Antibody variants against small ribosomal subunit protein bS20

The target is small ribosomal subunit protein bS20: MPSEKSERSSKRKQIRNRSIRSTTRTFIAKARSTIESGDQELASNTVKQAIKSLDKAAKRGVIHSNNAARRKSRLVKKLNSIPQ

The starting antibody Fv, with its heavy chain (HC) and light chain (LC) each numbered sequentially: VH: QVQLVQSGAEVKKPGASVKVSCKASGYSILDHLLNWMRQAPGQGLEWMGWISAKYQVYTYADKFQGRVTFTLDTSISTAYMELSRLRSDDTAVYYCARPNKESRSFDYWGQGTLVTVSS VL: DVVMTQSPLSLPVTLGQPASISCRSSQSLLSSNGKNYLHWYLQKPGQSPQLLIYLASNRASGVPDRFSGSGSGTDFTLKISRVEAEDVGVYYCMQALEKPKTFGQGTKLEIK

Here is the predicted structure of the unmutated complex.
């Protein structure tokens, strides 16, 4: 059975990881919606925020690095498809 | 008619904060970014950042990161710029401006708000 | 940061004569979409800046055709074909390609 100290540490990690996943989903959703708006200046900013959040999530082990790379690539492709 | 009307002049002491308002009329503030600039007396213009009301996205120039906060009250079509820990070199006229989406040029400017920071 | 350099910084001009203001950027302002994100503003005494020229060469609404902009990449020019008294003020170029958006130092145009 895990010690009480080990259990508290595991609980804190779970809470932190859930927060990071939630934040990352929010940034990705915002990036997608701003890309759909067609405002390239705004969309570029939100895509950078989403990339930063994806990199943080991968660094913390919350998502796999291959998952983060795939999601970043898809966002950049969508950003570049905005008519200019 | 598109109009940006700013709050009145302010005098502050070093270490205080100031909050400048910019009220938009003649368009929905949800439809355009709003940029903030400042101009020290006898000097040029300096960009501070922008806000998207619709998406609640806030962008700050690195120079002001940590001291400037943009907020919104969309019910009265008003944006706010708050600058904290004021110093004498923050004395300036502060402007809000609306960019054109295609060109990113500032086609409408507020009238400016003089903020004076002195002991 | 993209540095914007204007010259001259002071420009005394005789009424009716042409004027020319140079703006140089430390990086190209030409986007992959073919647009130069360079704008010119006039700040008349006691007023907010007003847009004169957008995307290097397009006159804003209500701007007289004696004002023209040209250039691409890193070198841009604002020309006034015949200076009038209402043209007095400080002229600024601004780049809007990259954050932070940055302005030139300004060119103060005065009538001799």
């Amino acid at each position: 059975m895990p010690s009480e100290k080990s259990e508290r540490s595991s609980k804190r990690k779970q809470i932190r990881n859930r927060s990071i996943r939630s934040t990352t989903r929010t940034f990705i959703a915002k990036a997608r919606s701003t890309i759909e708006s067609g405002d390239q200046e705004l969309a570029s900013n939100t895509v950078k925020q989403a990339i930063k959040s994806l990199d943080k999530a991968a660094k913390r082990g919350v998502i796999h690095s291959n998952n983060a790379a795939r999601r970043k690539s898809r966002l950049v492709k969508k950003l570049n498809s905005i008519p200019q | 008619q598109v109009q940006l009307v700013q709050s009145g002049a302010e005098v502050k002491k070093p270490g205080a904060s100031v909050k400048v308002s910019c009220k938009a009329s003649g368009y929905s503030i949800l439809d355009h970014l709003l940029n903030w600039m400042r101009q020290a007396p006898g000097q040029g213009l300096e960009w501070m950042g922008w806000i998207s009301a619709k998406y609640q996205v806030y962008t700050y120039a690195d120079k002001f990161q940590g001291r400037v906060t943009f907020t919104l009250d969309t019910s009265i079509s008003t944006a706010y710029m708050e600058l904290s820990r004021l110093r004498s070199d923050d004395t300036a006229v502060y402007y809000c401006a609306r960019p054109n989406k295609e060109s990113r040029s500032f086609d409408y400017w507020g009238q400016g708000t003089l903020v004076t920071v002195s002991s | 940061d993209v540095v914007m350099t204007q010259s001259p910084l002071s420009l005394p001009v005789t009424l009716g004569q042409p004027a020319s203001i140079s703006c140089r950027s430390s990086q190209s302002l030409l986007s992959s979409n073919g647009k130069n994100y360079l704008h010119w503003y006039l700040q008349k005494p006691g007023q907010s800046p007003q847009l004169l020229i957008y995307l290097a060469s397009n006159r804003a609404s209500g701007v007289p055709d004696r004002f023209s902009g040209s250039g691409s990449g890193t070198d841009f020019t604002l020309k006034i074909s015949r200076v009038e008294a209402e043209d007095v003020g400080v002229y600024y170029c601004m780049q809007a390609l990259e954050k932070p958006k940055t302005f030139g130092q300004g060119t103060k145009l005065e009538i001799k």

All structures and effects described here are predicted by a model, and none has been checked by experiment.

1. What happens with LC K99L, in CDR-L3? The mutant scores below the parent sequence. The lysine only grazes target N45, yet with leucine the model cannot place the antibody reliably. So faint a contact does not explain the loss, though the site may prefer a polar side chain.

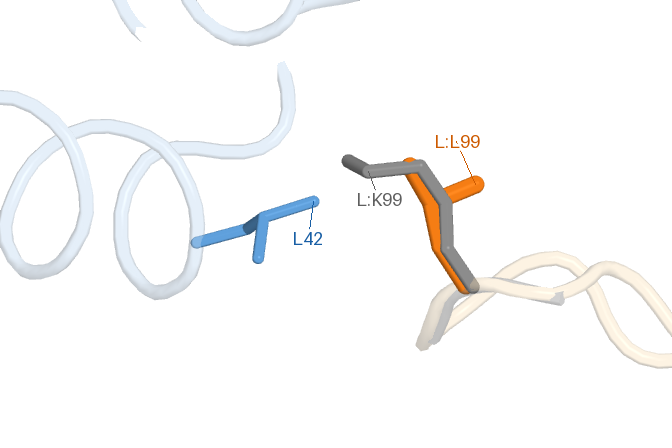
LC K99L and target L42, with the old binder overlaid on the new pose, the old side chain gray, the new one orange and target residues blue. Throughout, dashed lines are the polar contacts of just the one model drawn; a bond that most other predictions lack is treated as absent in the text.

2. How does HC L33V, in CDR-H1, compare? It comes out behind in the prediction. Leucine rests against target E41 and L42, whereas valine yields no dependable complex. Being shorter and branched nearer the backbone, valine may fail to reach that surface.

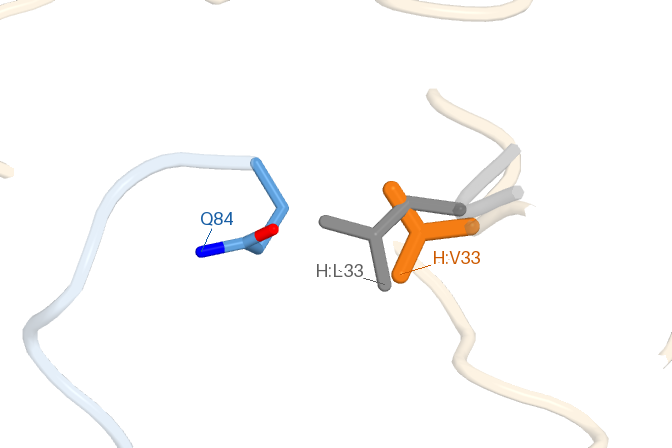
HC L33V in overlay, with target Q84.

3. What does removing a hydroxyl do in HC Y55F, in CDR-H2? The predicted effect is negative. Tyrosine lies against target S33, T34, S37 and L42, and its backbone hydrogen-bonds to target K30. With phenylalanine the placement becomes uncertain. The hydroxyl may suit this partly polar patch, although it has no hydrogen bond of its own to the target.

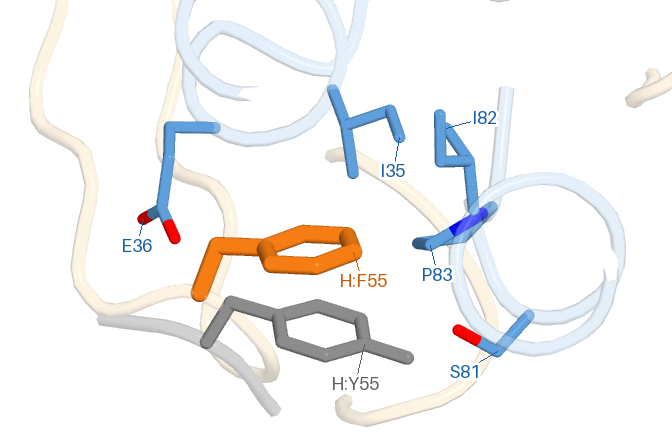
HC Y55F in overlay, with target I35, E36, S81, I82 and P83.

4. And LC N33L, in CDR-L1? This mutation is predicted to impair binding severely. Asparagine touches and hydrogen-bonds to Q84, the target's last residue. Leucine is similar in size, but its side chain cannot make that bond, which may be why no convincing complex emerges.

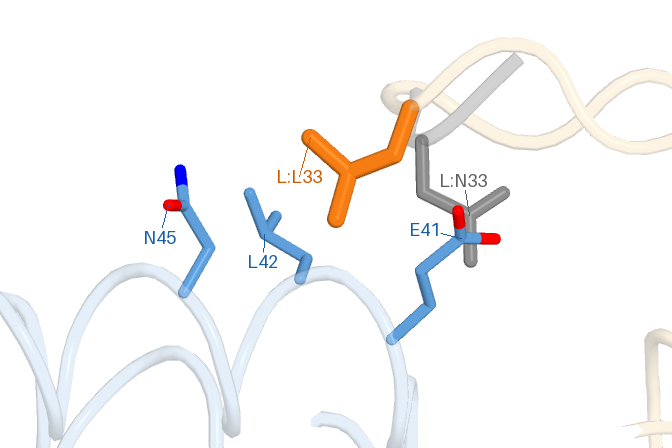
LC N33L in overlay, with target E41, L42 and N45.

5. What follows when HC Q56D puts an acid in CDR-H2? The mutant comes out ahead in the prediction and becomes the parent sequence. Glutamine's backbone hydrogen-bonds to target K30; aspartate only brushes that lysine, while HC W50 gains a hydrogen bond to target E41. A negative charge near the lysine may help, but no salt bridge appears, so the explanation is tentative.

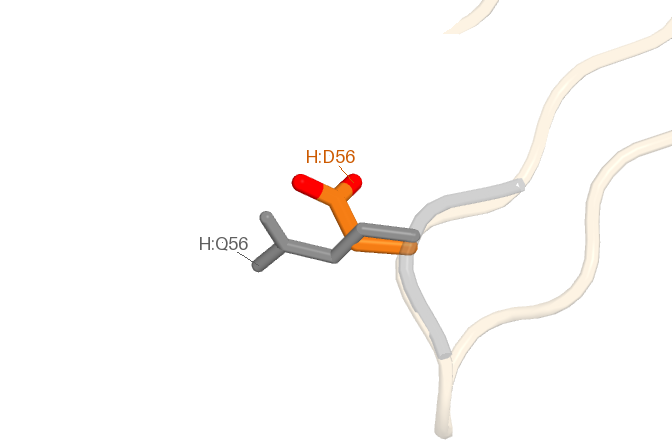
HC Q56D, with no target residue near enough to be drawn.

6. How does a small amide fare in LC K99N? It scores far below the new parent sequence. Lysine's light touch on target N45 gives way to an unsettled binding mode. Since both leucine and asparagine lose here, polarity alone seems insufficient, and length may matter too.

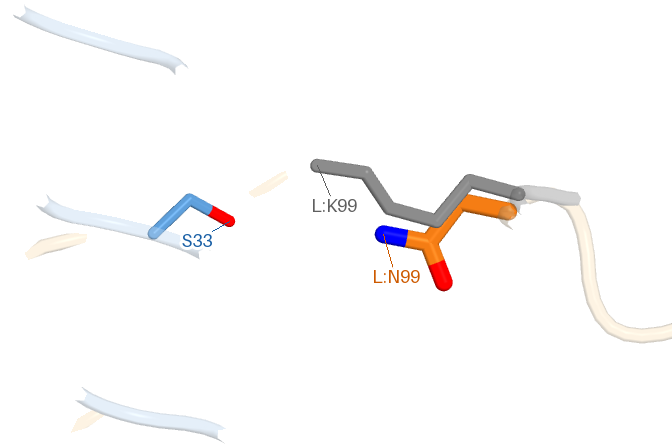
LC K99N in overlay, with target S33.

7. What about HC T59Q, in CDR-H2? The prediction is essentially unchanged, and threonine stays. Its hydrogen bond to target N45 becomes a glancing contact with the longer glutamine, which suggests that this bond contributes little overall.

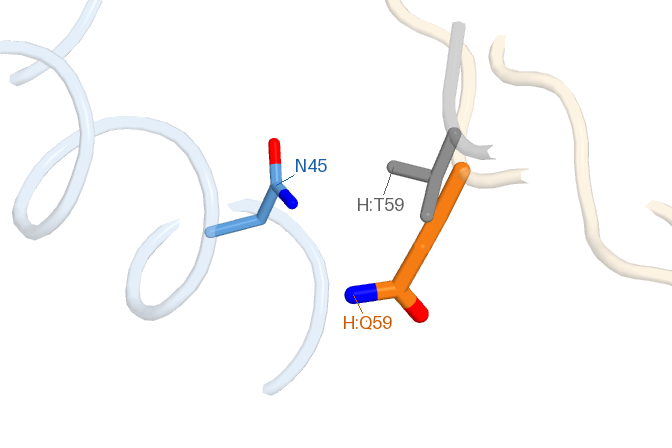
HC T59Q beside target N45.

8. Where does HC R104L, in CDR-H3, leave the design? It scores about level with the parent sequence and is not carried forward. Arginine hydrogen-bonds to target Q40 and leans on E41. Leucine instead meets target P83 and Q84 as the antibody shifts; HC Y55 leaves target S37, and LC N33 loses its hold on target Q84. The new contacts may offset those surrendered.

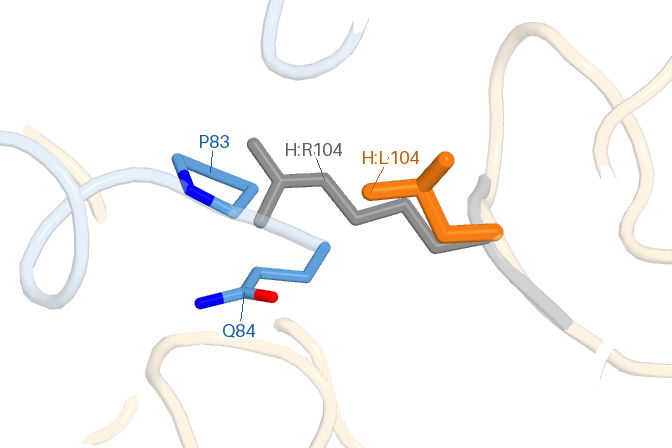
HC R104L in overlay, with target P83 and Q84.

9. What is the effect of HC S52K, in CDR-H2? The predicted effect is strongly negative. The small serine sits against target L42, and with lysine the model finds no trustworthy arrangement. A long, charged side chain probably fits poorly beside this hydrophobic residue.

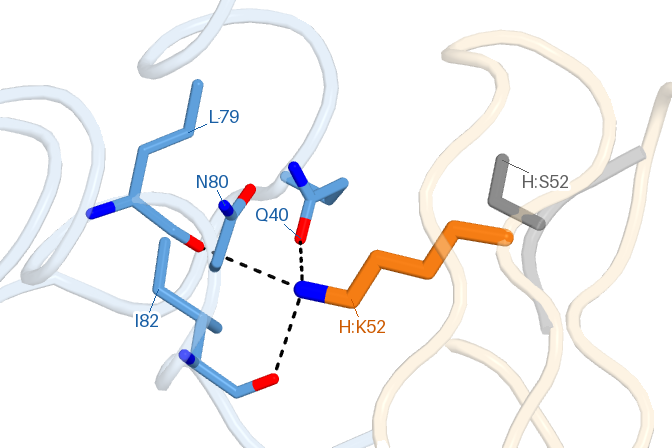
HC S52K in overlay, with target Q40, L79, N80 and I82.

10. How does HC Y55F behave now that its neighbour is HC D56? Again it scores below the parent sequence. This time the antibody docks differently: phenylalanine contacts target A29, K30 and S33, giving up tyrosine's contacts with T34, S37 and L42 and the backbone bond to K30. The hydroxyl may help favor the original orientation.

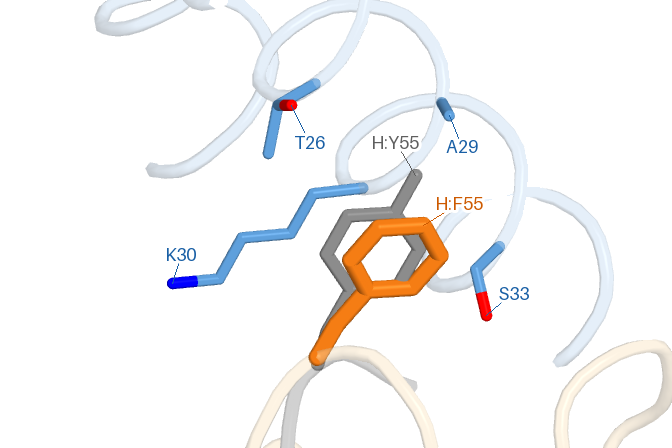
HC Y55F in overlay, with target T26, A29, K30 and S33.

11. What does an aromatic ring do in HC V57Y, also in CDR-H2? The mutant comes out far behind in the prediction. Valine nestles among target K30, L42 and T46, while tyrosine leaves the docking in doubt. The space probably accommodates a compact hydrophobic group but not a large ring.

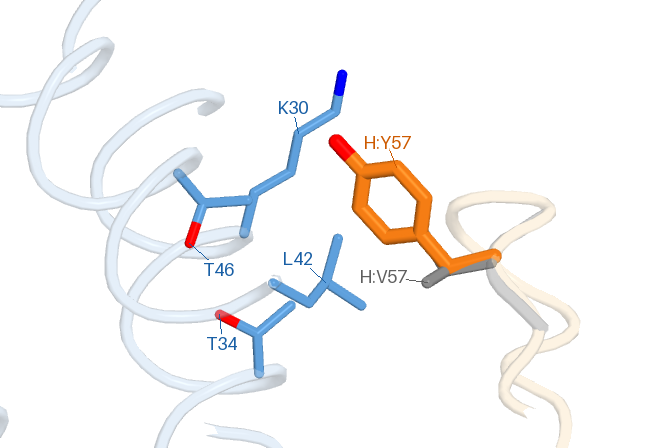
HC V57Y in overlay, with target K30, T34, L42 and T46.

12. Back in CDR-L1, what comes of LC N33R? It is predicted to impair binding greatly. Asparagine's pairing with target Q84 is replaced by no reliable interface. Arginine can donate hydrogen bonds but is long and charged, so together with the leucine result this suggests a need for both small size and polarity.

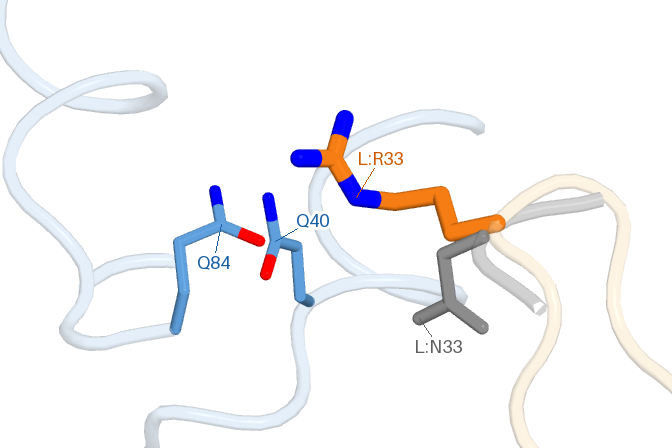
LC N33R in overlay, with target Q40 and Q84.

13. And what of HC L33N? The mutant scores far below the parent sequence. Leucine's packing against target E41 and L42 gives way to a poorly defined complex. Valine keeps the hydrophobic character and asparagine roughly keeps the shape, yet both lose, so the position appears to need the two properties together.

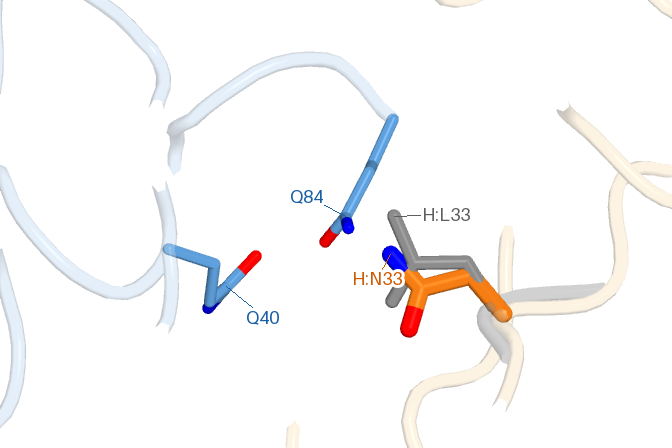
HC L33N in overlay, with target Q40 and Q84.

14. What does HC P99R do in CDR-H3? It is predicted to improve binding greatly, and it joins HC Q56D in the parent sequence. Proline has no consistent target contact, whereas arginine forms salt bridges with target D39 and E41. Matching this acidic pair is the likely source of the gain, though removing proline may also free the loop. Nearby, HC K101 gains a hydrogen bond to the backbone of target S37. HC W50 trades its hydrogen bond to target E41 for packing, HC L33 loses touch with that glutamate, and the backbone bond to target K30 passes from HC Y55 to HC D56.

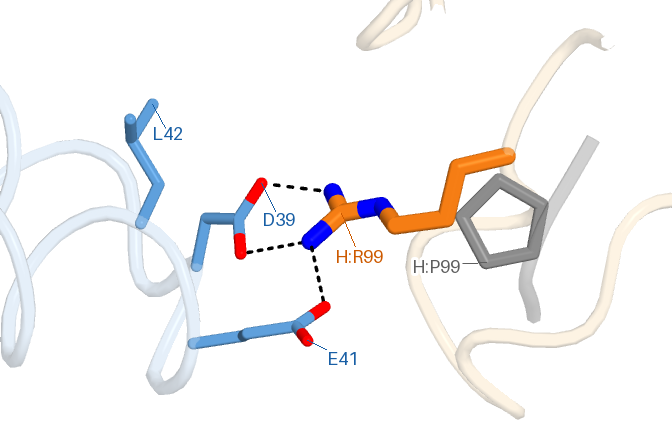
HC P99R with target D39, E41 and L42.

15. What happens when LC K99E reverses a charge? The predicted effect is neutral, so lysine is retained. In this parent sequence lysine hydrogen-bonds to target N45, and glutamate does so too, despite sitting near the like charge of target E41. Packing is lost between HC W50, S52 and V57 and target E41, L42 and T46, respectively. Reach and polarity may matter more than the sign of the charge, although the leucine and asparagine results come from earlier parent sequences.

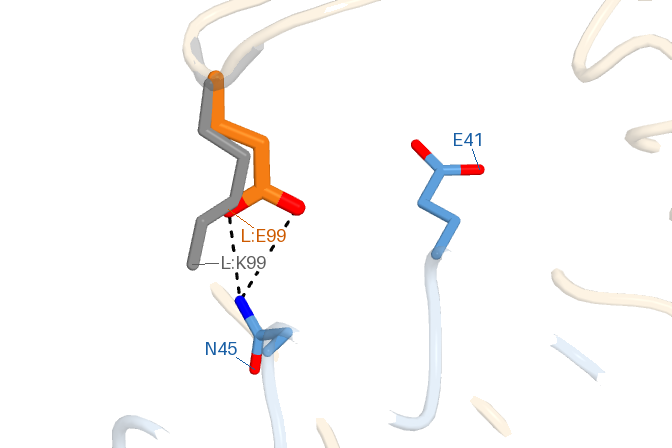
LC K99E with target E41 and N45.

16. How does an amide compare with a ring in HC Y55Q? The mutant comes out far behind in the prediction. Tyrosine covers target S33, T34, S37 and L42, while glutamine gives no credible docking. As phenylalanine also loses, the site seems to favor a broad ring combined with a polar tip.

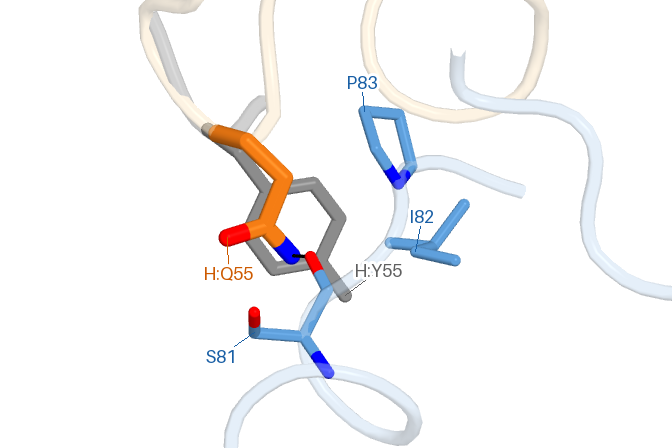
HC Y55Q in overlay, with target S81, I82 and P83.

The best design overall carries HC Q56D/P99R, scores far above the start and has a confidently predicted interface: VH: QVQLVQSGAEVKKPGASVKVSCKASGYSILDHLLNWMRQAPGQGLEWMGWISAKYDVYTYADKFQGRVTFTLDTSISTAYMELSRLRSDDTAVYYCARRNKESRSFDYWGQGTLVTVSS VL: DVVMTQSPLSLPVTLGQPASISCRSSQSLLSSNGKNYLHWYLQKPGQSPQLLIYLASNRASGVPDRFSGSGSGTDFTLKISRVEAEDVGVYYCMQALEKPKTFGQGTKLEIK

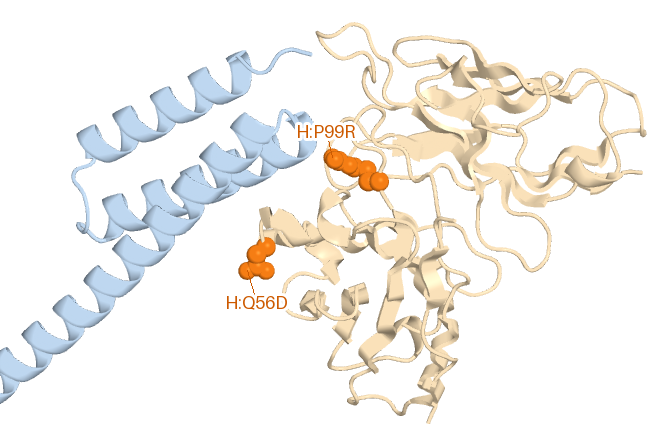
The whole final complex, with the target pale blue, the binder pale orange and the side chains of HC Q56D/P99R as orange spheres.

What, then, does this target want from a binder? The predictions favor arginine at HC 99 facing target D39 and E41, alongside the salt bridge from LC K101 to E41. Around target L42 they favor close packing: leucine at HC 33, a small residue at HC 52, tyrosine at HC 55 and compact valine at HC 57. HC W50 also lies there, though it is never varied. Elsewhere they favor aspartate at HC 56 near target K30, asparagine at LC 33 for target Q84, and a long polar side chain at LC 99 for target N45.

HC 59 tolerates glutamine and HC 104 tolerates leucine, without predicted gain. The predictions argue against bulky residues at HC 52 or 57, a shorter or polar residue at HC 33, and loss of either the ring or the hydroxyl at HC 55. They likewise disfavor hydrophobic or long charged residues at LC 33, and hydrophobic or short ones at LC 99.